A nanobody against a DUF1311 domain-containing protein

The target was a DUF1311 domain-containing protein from Alcaligenaceae.

Target sequence: MKNFYVLLVLPALLSPKLSHAQMYSGEYQQCNQAISTIDIIECVGKLTKKWDTRLNQAYKDLMERSNDAQKASLKTSQRLWIQYRDANCGFYADADGTISRIQASECLRHMTMQRSCEMEAANRGEGGPEPGCE

Starting nanobody, numbered sequentially along its chain: QVQLQESGGGLVQAGGSLRLSCAASGRTSEIYIAGWFRQAPGKEREFVAAIFMDDGSTNYADSVKGRFTISRDNAKNTVYLQMNSLKPEDTAVYYCAALVLEPNFTFSRYWGQGTQVTVSS

Structure prediction before any mutation:
């Protein structure tokens, strides 16, 4: 019997542009000036609402220009994305303490922004990114 | 809509105690956070205490920790602020606030009218 062992080398993902700048950066920082948990959560929620509006518009536009197979794929991907978002951000909400509530709120804002930008990119094709989606 | 009504303010000597009440009506089941803010003359409104309505966890400003306790009575739709060891620096108008959860994890904030607390030396 030959001995088989796999040396699992974890790749060092050292790209600072993708891995560390996502949550708590950019527009979130205007919310971090508030001194209470209630104020921070309300502020982040307003930003999430703005991104949710953009996402819903991008979804509508993409559905209108899509063929039947694309429409089915888009419906399925969006349903799965909602489930993933809720589970992923629920991870933060399940931690103890009030900081976990800020983290869950920011998770929702960040994921909704990312999905909006992703869907707007699908709409525009080869053009440059939309505002806030660099 | 949520309506908030504070009561329990008044004049008290330093070292004394007061209990504020905030009775909520309307969409009370949608309240995510209830809390208290205060505003002294010529100063900005500042956070005092909050309670999360889902699990009862609490958060306090450093200036009131150990002296103030926020609590709730869900049957009465009322949030309380027990204020002990009061100092003249606690003199302010105290406002009840509620953050109501809306669809898509957005929020609306509601305020009460305020109740005056005056702590004399």
């Amino acid at each position: 019997m030959k001995n088989f062992y796999v040396l699992l080398v974890l790749p060092a993902l050292l790209s600072p542009k993708l891995s560390h700048a996502q949550m708590y950066s950019g527009e979130y920082q205007q919310c971090n000036q508030a001194i209470s948990t209630i104020d921070i959560i309300e502020c982040v929620g307003k930003l999430t609402k703005k991104w949710d509006t953009r996402l819903n518009q991008a979804y509508k536009d993409l559905m209108e220009r899509s063929n039947d197979a694309q429409k089915a794929s888009l419906k399925t991907s969006q349903r799965l994305w909602i489930q993933y978002r809720d589970a992923n951000c629920g991870f933060y909400a399940d931690a103890d303490g009030t900081i976990s509530r800020i983290q869950a709120s920011e998770c929702l804002r960040h994921m909704t922004m990312q999905r909006s930008c992703e869907m707007e990119a699908a709409n525009r094709g080869e053009g440059g990114p939309e505002p806030g989606c660099e | 809509q949520v309506q908030l009504q504070e009561s329990g303010g008044g004049l008290v000597q330093a070292g004394g105690s007061l209990r504020l009440s905030c009775a909520a009506s309307g969409r009370t089941s949608e309240i995510y956070i209830a809390g208290w803010f205060r505003q002294a003359p010529g100063k900005e409104r500042e956070f005092v205490a909050a309670i999360f309505m889902d699990d009862g966890s609490t958060n306090y400003a450093d200036s009131v920790k150990g002296r103030f306790t926020i609590s709730r009575d869900n049957a009465k739709n009322t949030v309380y602020l027990q204020m002990n060891s009061l100092k003249p620096e606690d003199t302010a108008v105290y406002y009840c606030a509620a953050l109501v959860l809306e669809p898509n994890f957005t929020f609306s904030r509601y305020w009460g009218q305020g109740t005056q607390v005056t702590v004399s030396s």

All structures and outcomes described here were computed, and none was confirmed by experiment.

The first mutant had tryptophan in place of the binder's Tyr32, a CDR1 residue that grazed target Ile41 and Arg101. Compared with the starting design, it ranked lower for predicted binding and was set aside. No reliable pose emerged, so contacts could not explain the loss, although the larger ring may have fitted poorly in this setting.

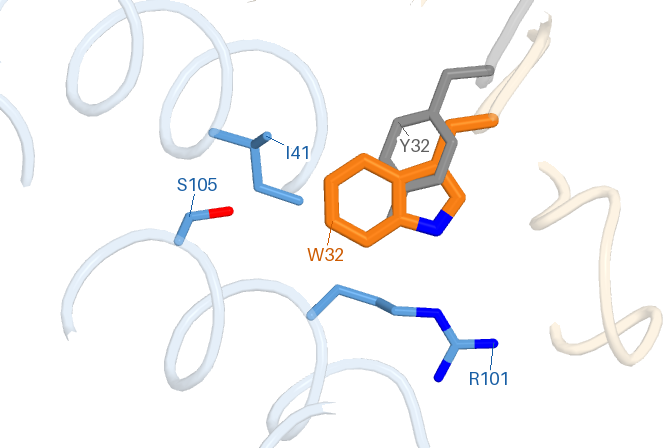
Tryptophan (orange) in place of Tyr32 (gray), with target Ile41, Arg101 and Ser105 (blue). These views use one predicted model apiece and draw its polar contacts as dashes; the discussion ignores those that don't recur across predictions.

Methionine was tried in place of Arg109 in CDR3, which lay against target Ile38 and formed salt bridges with Asp39 and Glu42. The prediction was worse than for the starting design, and arginine stayed. The mutant could not be placed with confidence. Methionine cannot form salt bridges, and presumably nothing made up for their loss.

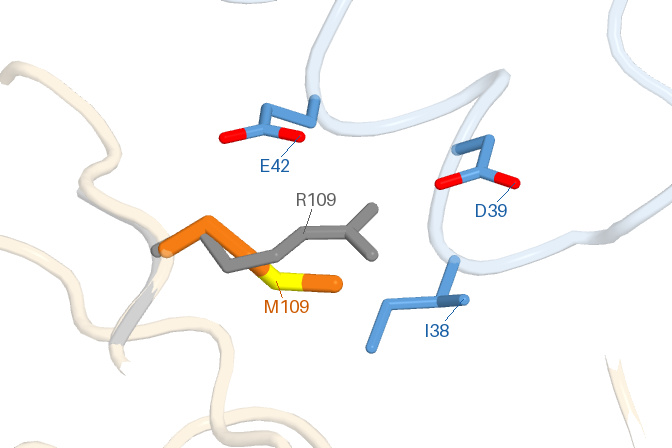
Methionine in place of Arg109, overlaid on the earlier design's pose, with target Ile38, Asp39 and Glu42.

In CDR2, tyrosine was put in place of Asp54, a salt-bridge partner of target Arg101. With this substitution, predicted binding declined, and the starting design was kept. The pose was uncertain, but removing a negative charge beside the arginine was a likely cause.

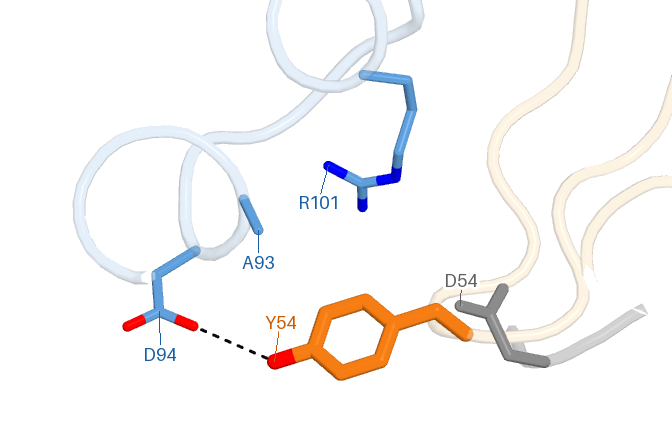
Tyrosine in place of Asp54, with target Ala93, Asp94 and Arg101.

The next mutant combined glutamate in place of Ile33 in CDR1 with arginine in place of Asn104 and valine in place of Arg109 in CDR3. Ile33 had touched target Ile38, Asn104 had touched target Asp52, and Arg109 had paired with target Asp39 and Glu42. This was a stronger predicted binder than the start and became the best design so far.

The nanobody shifted on the target. Glu33 met target Thr37 and Ile38, Val109 lay against target Ile38 and Glu42, and Arg104 formed a salt bridge with target Asp86, though near the like charge of Arg85. Framework Arg45 now paired with target Glu42, perhaps making Arg109 dispensable, while binder Phe52 lost several contacts. The new charge pairs plausibly helped, but no single substitution could be credited.

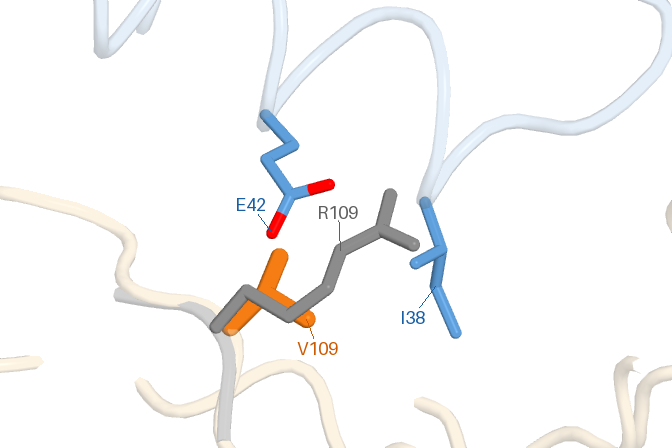
Valine in place of Arg109, with the old binder overlaid on the new pose beside target Ile38 and Glu42.

Tryptophan in place of Tyr32 was then paired with alanine in place of Phe105 in CDR3. The tyrosine now rested on target Arg101, and the phenylalanine on target Asp86, Gly90 and Ala93. The modelled interface was less stable than that of the best design so far, and the pair was dropped. Trp32 kept the arginine contact, but Ala105 hardly reached the target, suggesting a cost in lost packing.

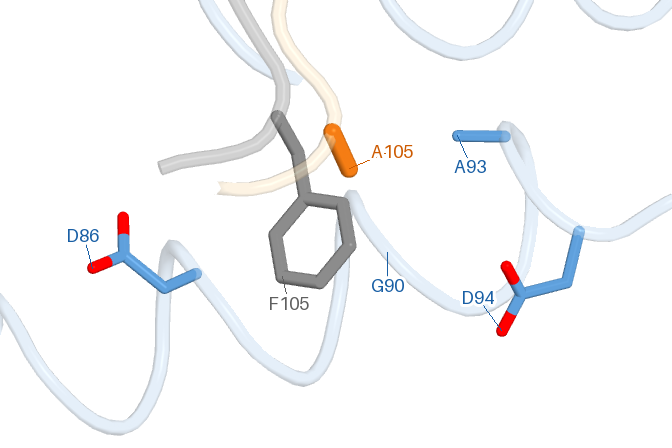
Alanine in place of Phe105, with target Asp86, Gly90, Ala93 and Asp94.

The same two substitutions were tried together with glutamine in place of Thr106, a CDR3 residue that only brushed target Leu108. This mutant was predicted to keep about the affinity of the best design so far, which it did not replace. Trp32 and Ala105 behaved as before, while Gln106 packed against the leucine. As the only difference from the preceding mutant, glutamine appeared to offset the loss, probably through its longer reach.

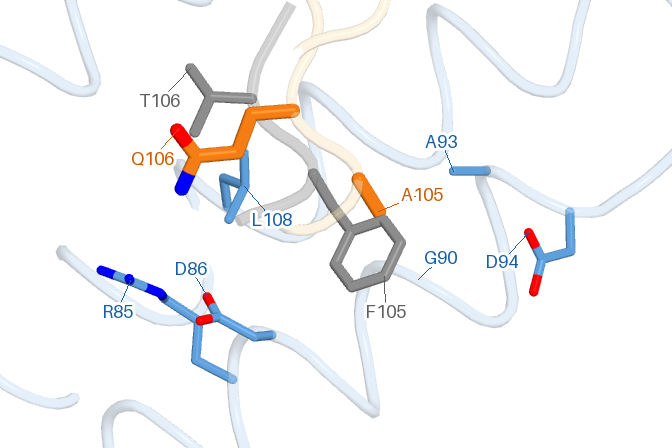
Alanine in place of Phe105 and glutamine in place of Thr106, with target Asp86, Gly90, Ala93 and Leu108.

Aspartate was put in place of Phe107, whose ring in CDR3 lay against target Arg101 and Ala104. Set against the best design so far, the mutant ranked lower for predicted binding and was discarded. Asp107 formed a salt bridge with target Arg101, but binder Asp54 lost its own. The binder had apparently given up an aromatic contact merely to exchange one charge pair for another.

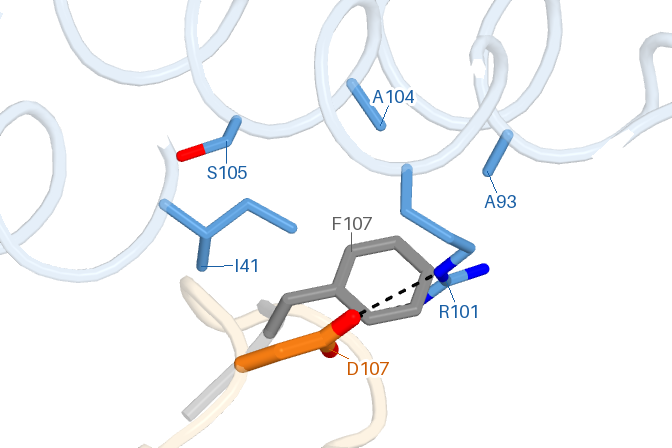
Aspartate in place of Phe107, with target Ile41, Arg101 and Ala104.

Another mutant carried tryptophan in place of Tyr32, serine in place of Pro103 and tyrosine in place of Phe107. Both original rings touched target Arg101, whereas the CDR3 proline had no lasting contact. The prediction came out better, making this the best design so far. Both new rings stayed on the arginine, and Ser103 remained free of the target. Binder Arg104 gained a salt bridge with target Asp94 and no longer lay near Arg85, while binder Phe105 added contacts with target Cys89 and Leu108. Removing proline may have let the loop settle differently, though its effect was not isolated.

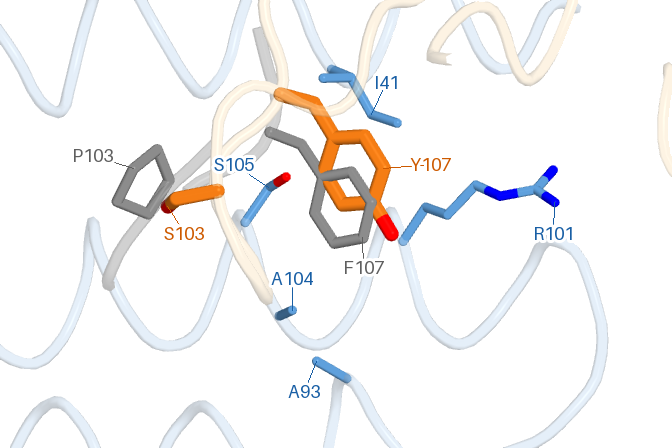
Tyrosine in place of Phe107 and serine in place of Pro103, with target Ala93, Arg101 and Ala104.

Next came tryptophan in place of Met53, a CDR2 residue without a steady contact, and alanine in place of Phe105, which spanned target Asp86, Cys89, Gly90, Ala93 and Leu108. When these entered the best design so far, predicted binding improved, and both were carried forward. Trp53 made no steady contact either, Ala105 retained only target Cys89, and binder Leu99 regained a contact with target Arg101. These contacts did not readily explain the gain.

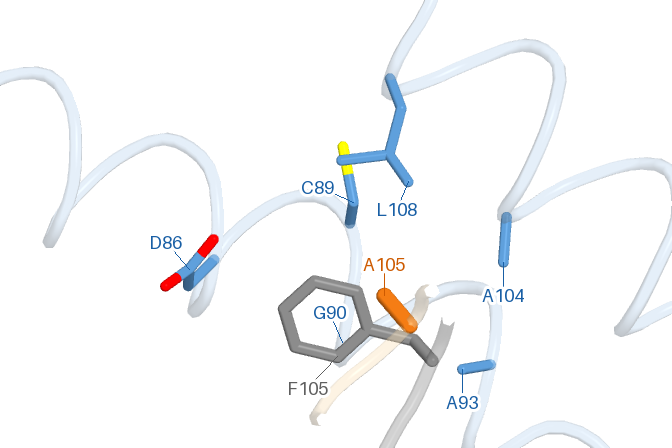
Alanine in place of Phe105, with target Asp86, Cys89, Gly90, Ala93 and Leu108.

Within CDR3, threonine was put in place of Ala97, which sat against target Ile38, and valine in place of Thr106, which skimmed target Leu108. The mutant was a far weaker predicted binder than the best design so far and was dropped. It had no dependable pose. A branched, polar threonine may have crowded target Ile38, but the valine could also have contributed.

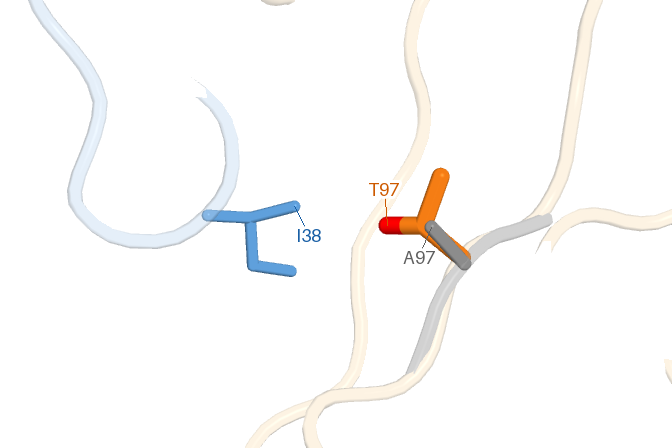
Threonine in place of Ala97, with target Ile38.

The following mutant had methionine in place of Ala34, serine in place of Asp54 and alanine in place of Val109. Ala34 in CDR1 had grazed target Ile38, Asp54 had paired with target Arg101, and Val109 had covered target Ile38 and Glu42. The modelled interface was far less stable, and none was kept. Ser54 lost the salt bridge, Ala109 retained only the glutamate contact, and Met34 added no real packing. The lost charge pair and hydrophobic contact were both plausible causes.

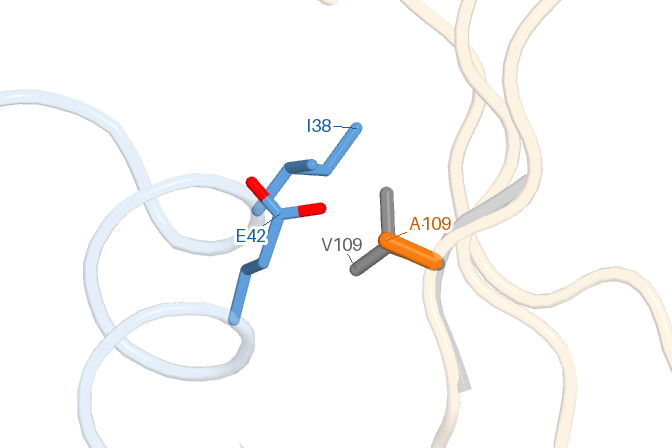
Alanine in place of Val109, with target Ile38 and Glu42.

Glutamine in place of Trp32 and aspartate in place of Tyr107 were combined with isoleucine in place of Ala97. The two rings had rested on target Arg101, and the alanine on target Ile38. The mutant was predicted to lose much affinity and was set aside. No trustworthy pose was found. Stripping the rings from the arginine, adding bulk beside target Ile38, or both could have been responsible.

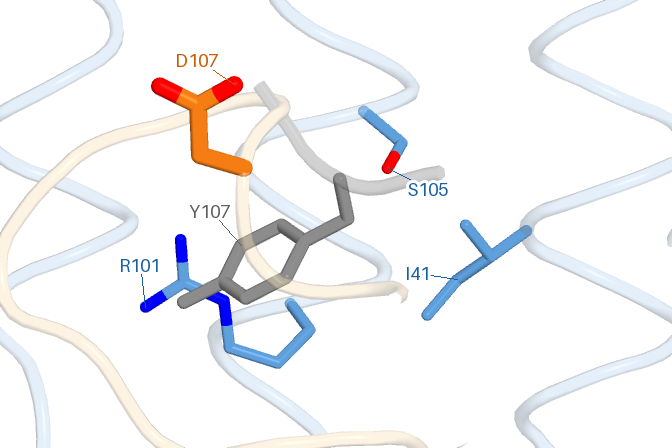
Aspartate in place of Tyr107, with target Ile41, Arg101 and Ser105.

Tyrosine was then put in place of Trp32, which touched target Arg101, and isoleucine in place of Ala105, which touched target Cys89. Compared with the best design so far, this mutant ranked lower for predicted binding and was not retained. Tyr32 still met the arginine, and Ile105 reached target Asp86 and Leu108 as well as Cys89. The contacts therefore left the decline unexplained.

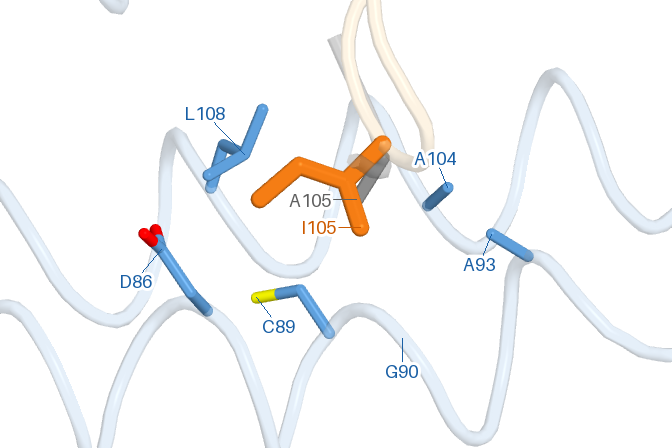
Isoleucine in place of Ala105, with target Asp86, Cys89 and Leu108.

A further mutant had tyrosine in place of Phe52, methionine in place of Asp54 and tyrosine in place of Thr106. Phe52 in CDR2 had lain on target Thr98, Asp54 had paired with target Arg101, and Thr106 had scarcely reached target Leu108. The prediction was far worse, and the best design so far stood. Tyr52 kept its contact and Tyr106 packed against the leucine, but Met54 only brushed the arginine. The missing salt bridge was the likeliest cause, in keeping with the other replacements of Asp54.

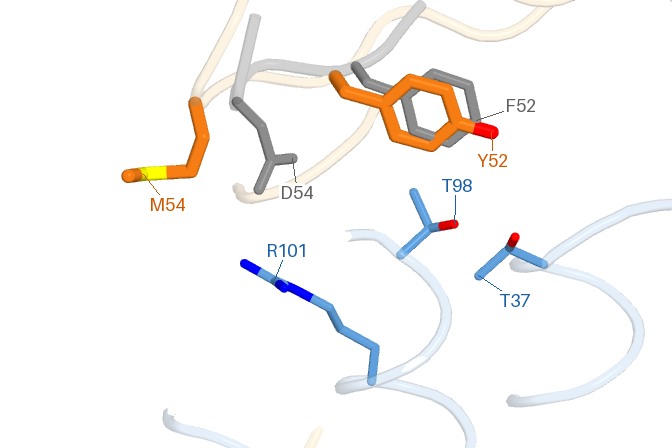
Tyrosine in place of Phe52 and methionine in place of Asp54, with target Thr37, Thr98 and Arg101.

Proline in place of Glu33 and valine in place of Gly35, both in CDR1, were joined by isoleucine in place of Phe52. Glu33 had contacted target Thr37 and Ile38, Gly35 had grazed that same isoleucine, and Phe52 had touched target Thr98. With these substitutions, predicted binding declined steeply, and all were discarded. The pose was unresolved. Proline or valine might have distorted the backbone or crowded target Ile38, though the lost ring could also have mattered.

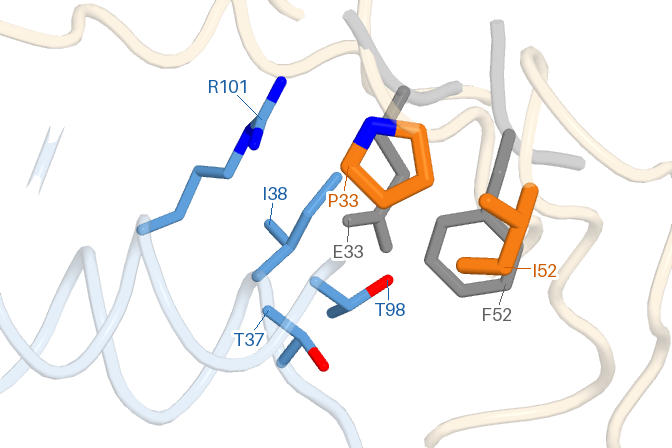
Isoleucine in place of Phe52 and proline in place of Glu33, with target Thr37, Ile38, Thr98 and Arg101.

Glutamine was put in place of the binder's Leu101, a CDR3 residue with no persistent target contact. The mutant was a stronger predicted binder than the best design so far and replaced it. Gln101 made no persistent contact either, so the interface offered no explanation. A polar side chain may simply have suited this part of the loop better.

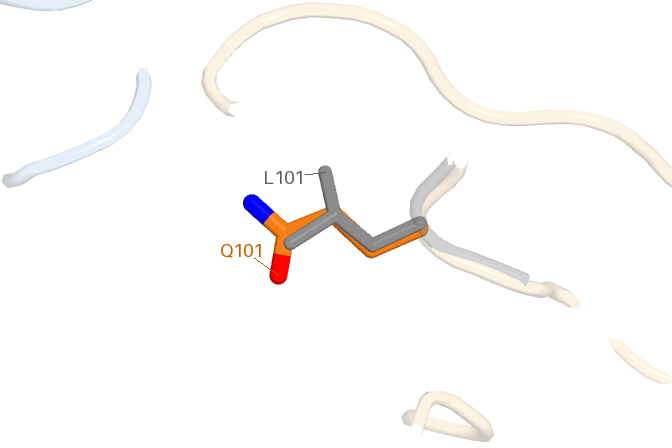
Glutamine in place of the binder's Leu101, with no target residue near enough to be drawn.

That mutant was the best design overall, with a confidently modelled interface and predicted binding far better than at the start. Its new residues were Trp32, Glu33, Trp53, Gln101, Ser103, Arg104, Ala105, Tyr107 and Val109.

Final sequence: QVQLQESGGGLVQAGGSLRLSCAASGRTSEIWEAGWFRQAPGKEREFVAAIFWDDGSTNYADSVKGRFTISRDNAKNTVYLQMNSLKPEDTAVYYCAALVQESRATYSVYWGQGTQVTVSS

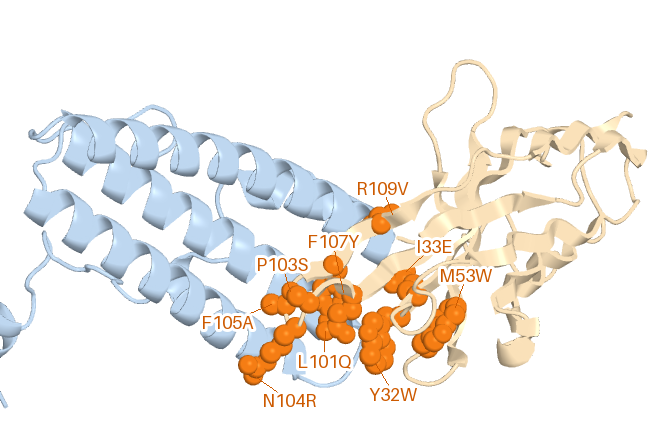
The whole final complex, with the target pale blue, the binder pale orange and side chains that differ from the start as orange spheres.

The predictions favored a binder organized around two helical residues of the target, Arg101 and Ile38. The arginine was best served by a salt bridge from binder Asp54, with aromatic rings at binder positions 32 and 107 and Leu99 alongside. The isoleucine was surrounded by binder Glu33, Ala97 and Val109 and by framework Phe37 and Trp111. Positive side chains suited the target's acids, with binder Arg45 pairing with target Glu42 and binder Arg104 with target Asp94. Binder Phe47 and Phe52 added packing on target Ser36 and Thr98, respectively.

The predictions disfavored every mutant that removed Asp54, put aspartate at binder position 107, or enlarged the small binder residues at 34, 35 or 97, although those enlargements were never tested alone. More contact was not always better: alanine sufficed at binder position 105 in the final loop, and glutamine at 101 helped without a steady contact. Context also mattered, since Trp32 lowered predicted binding on its own in the starting nanobody yet belonged to the most favored combination.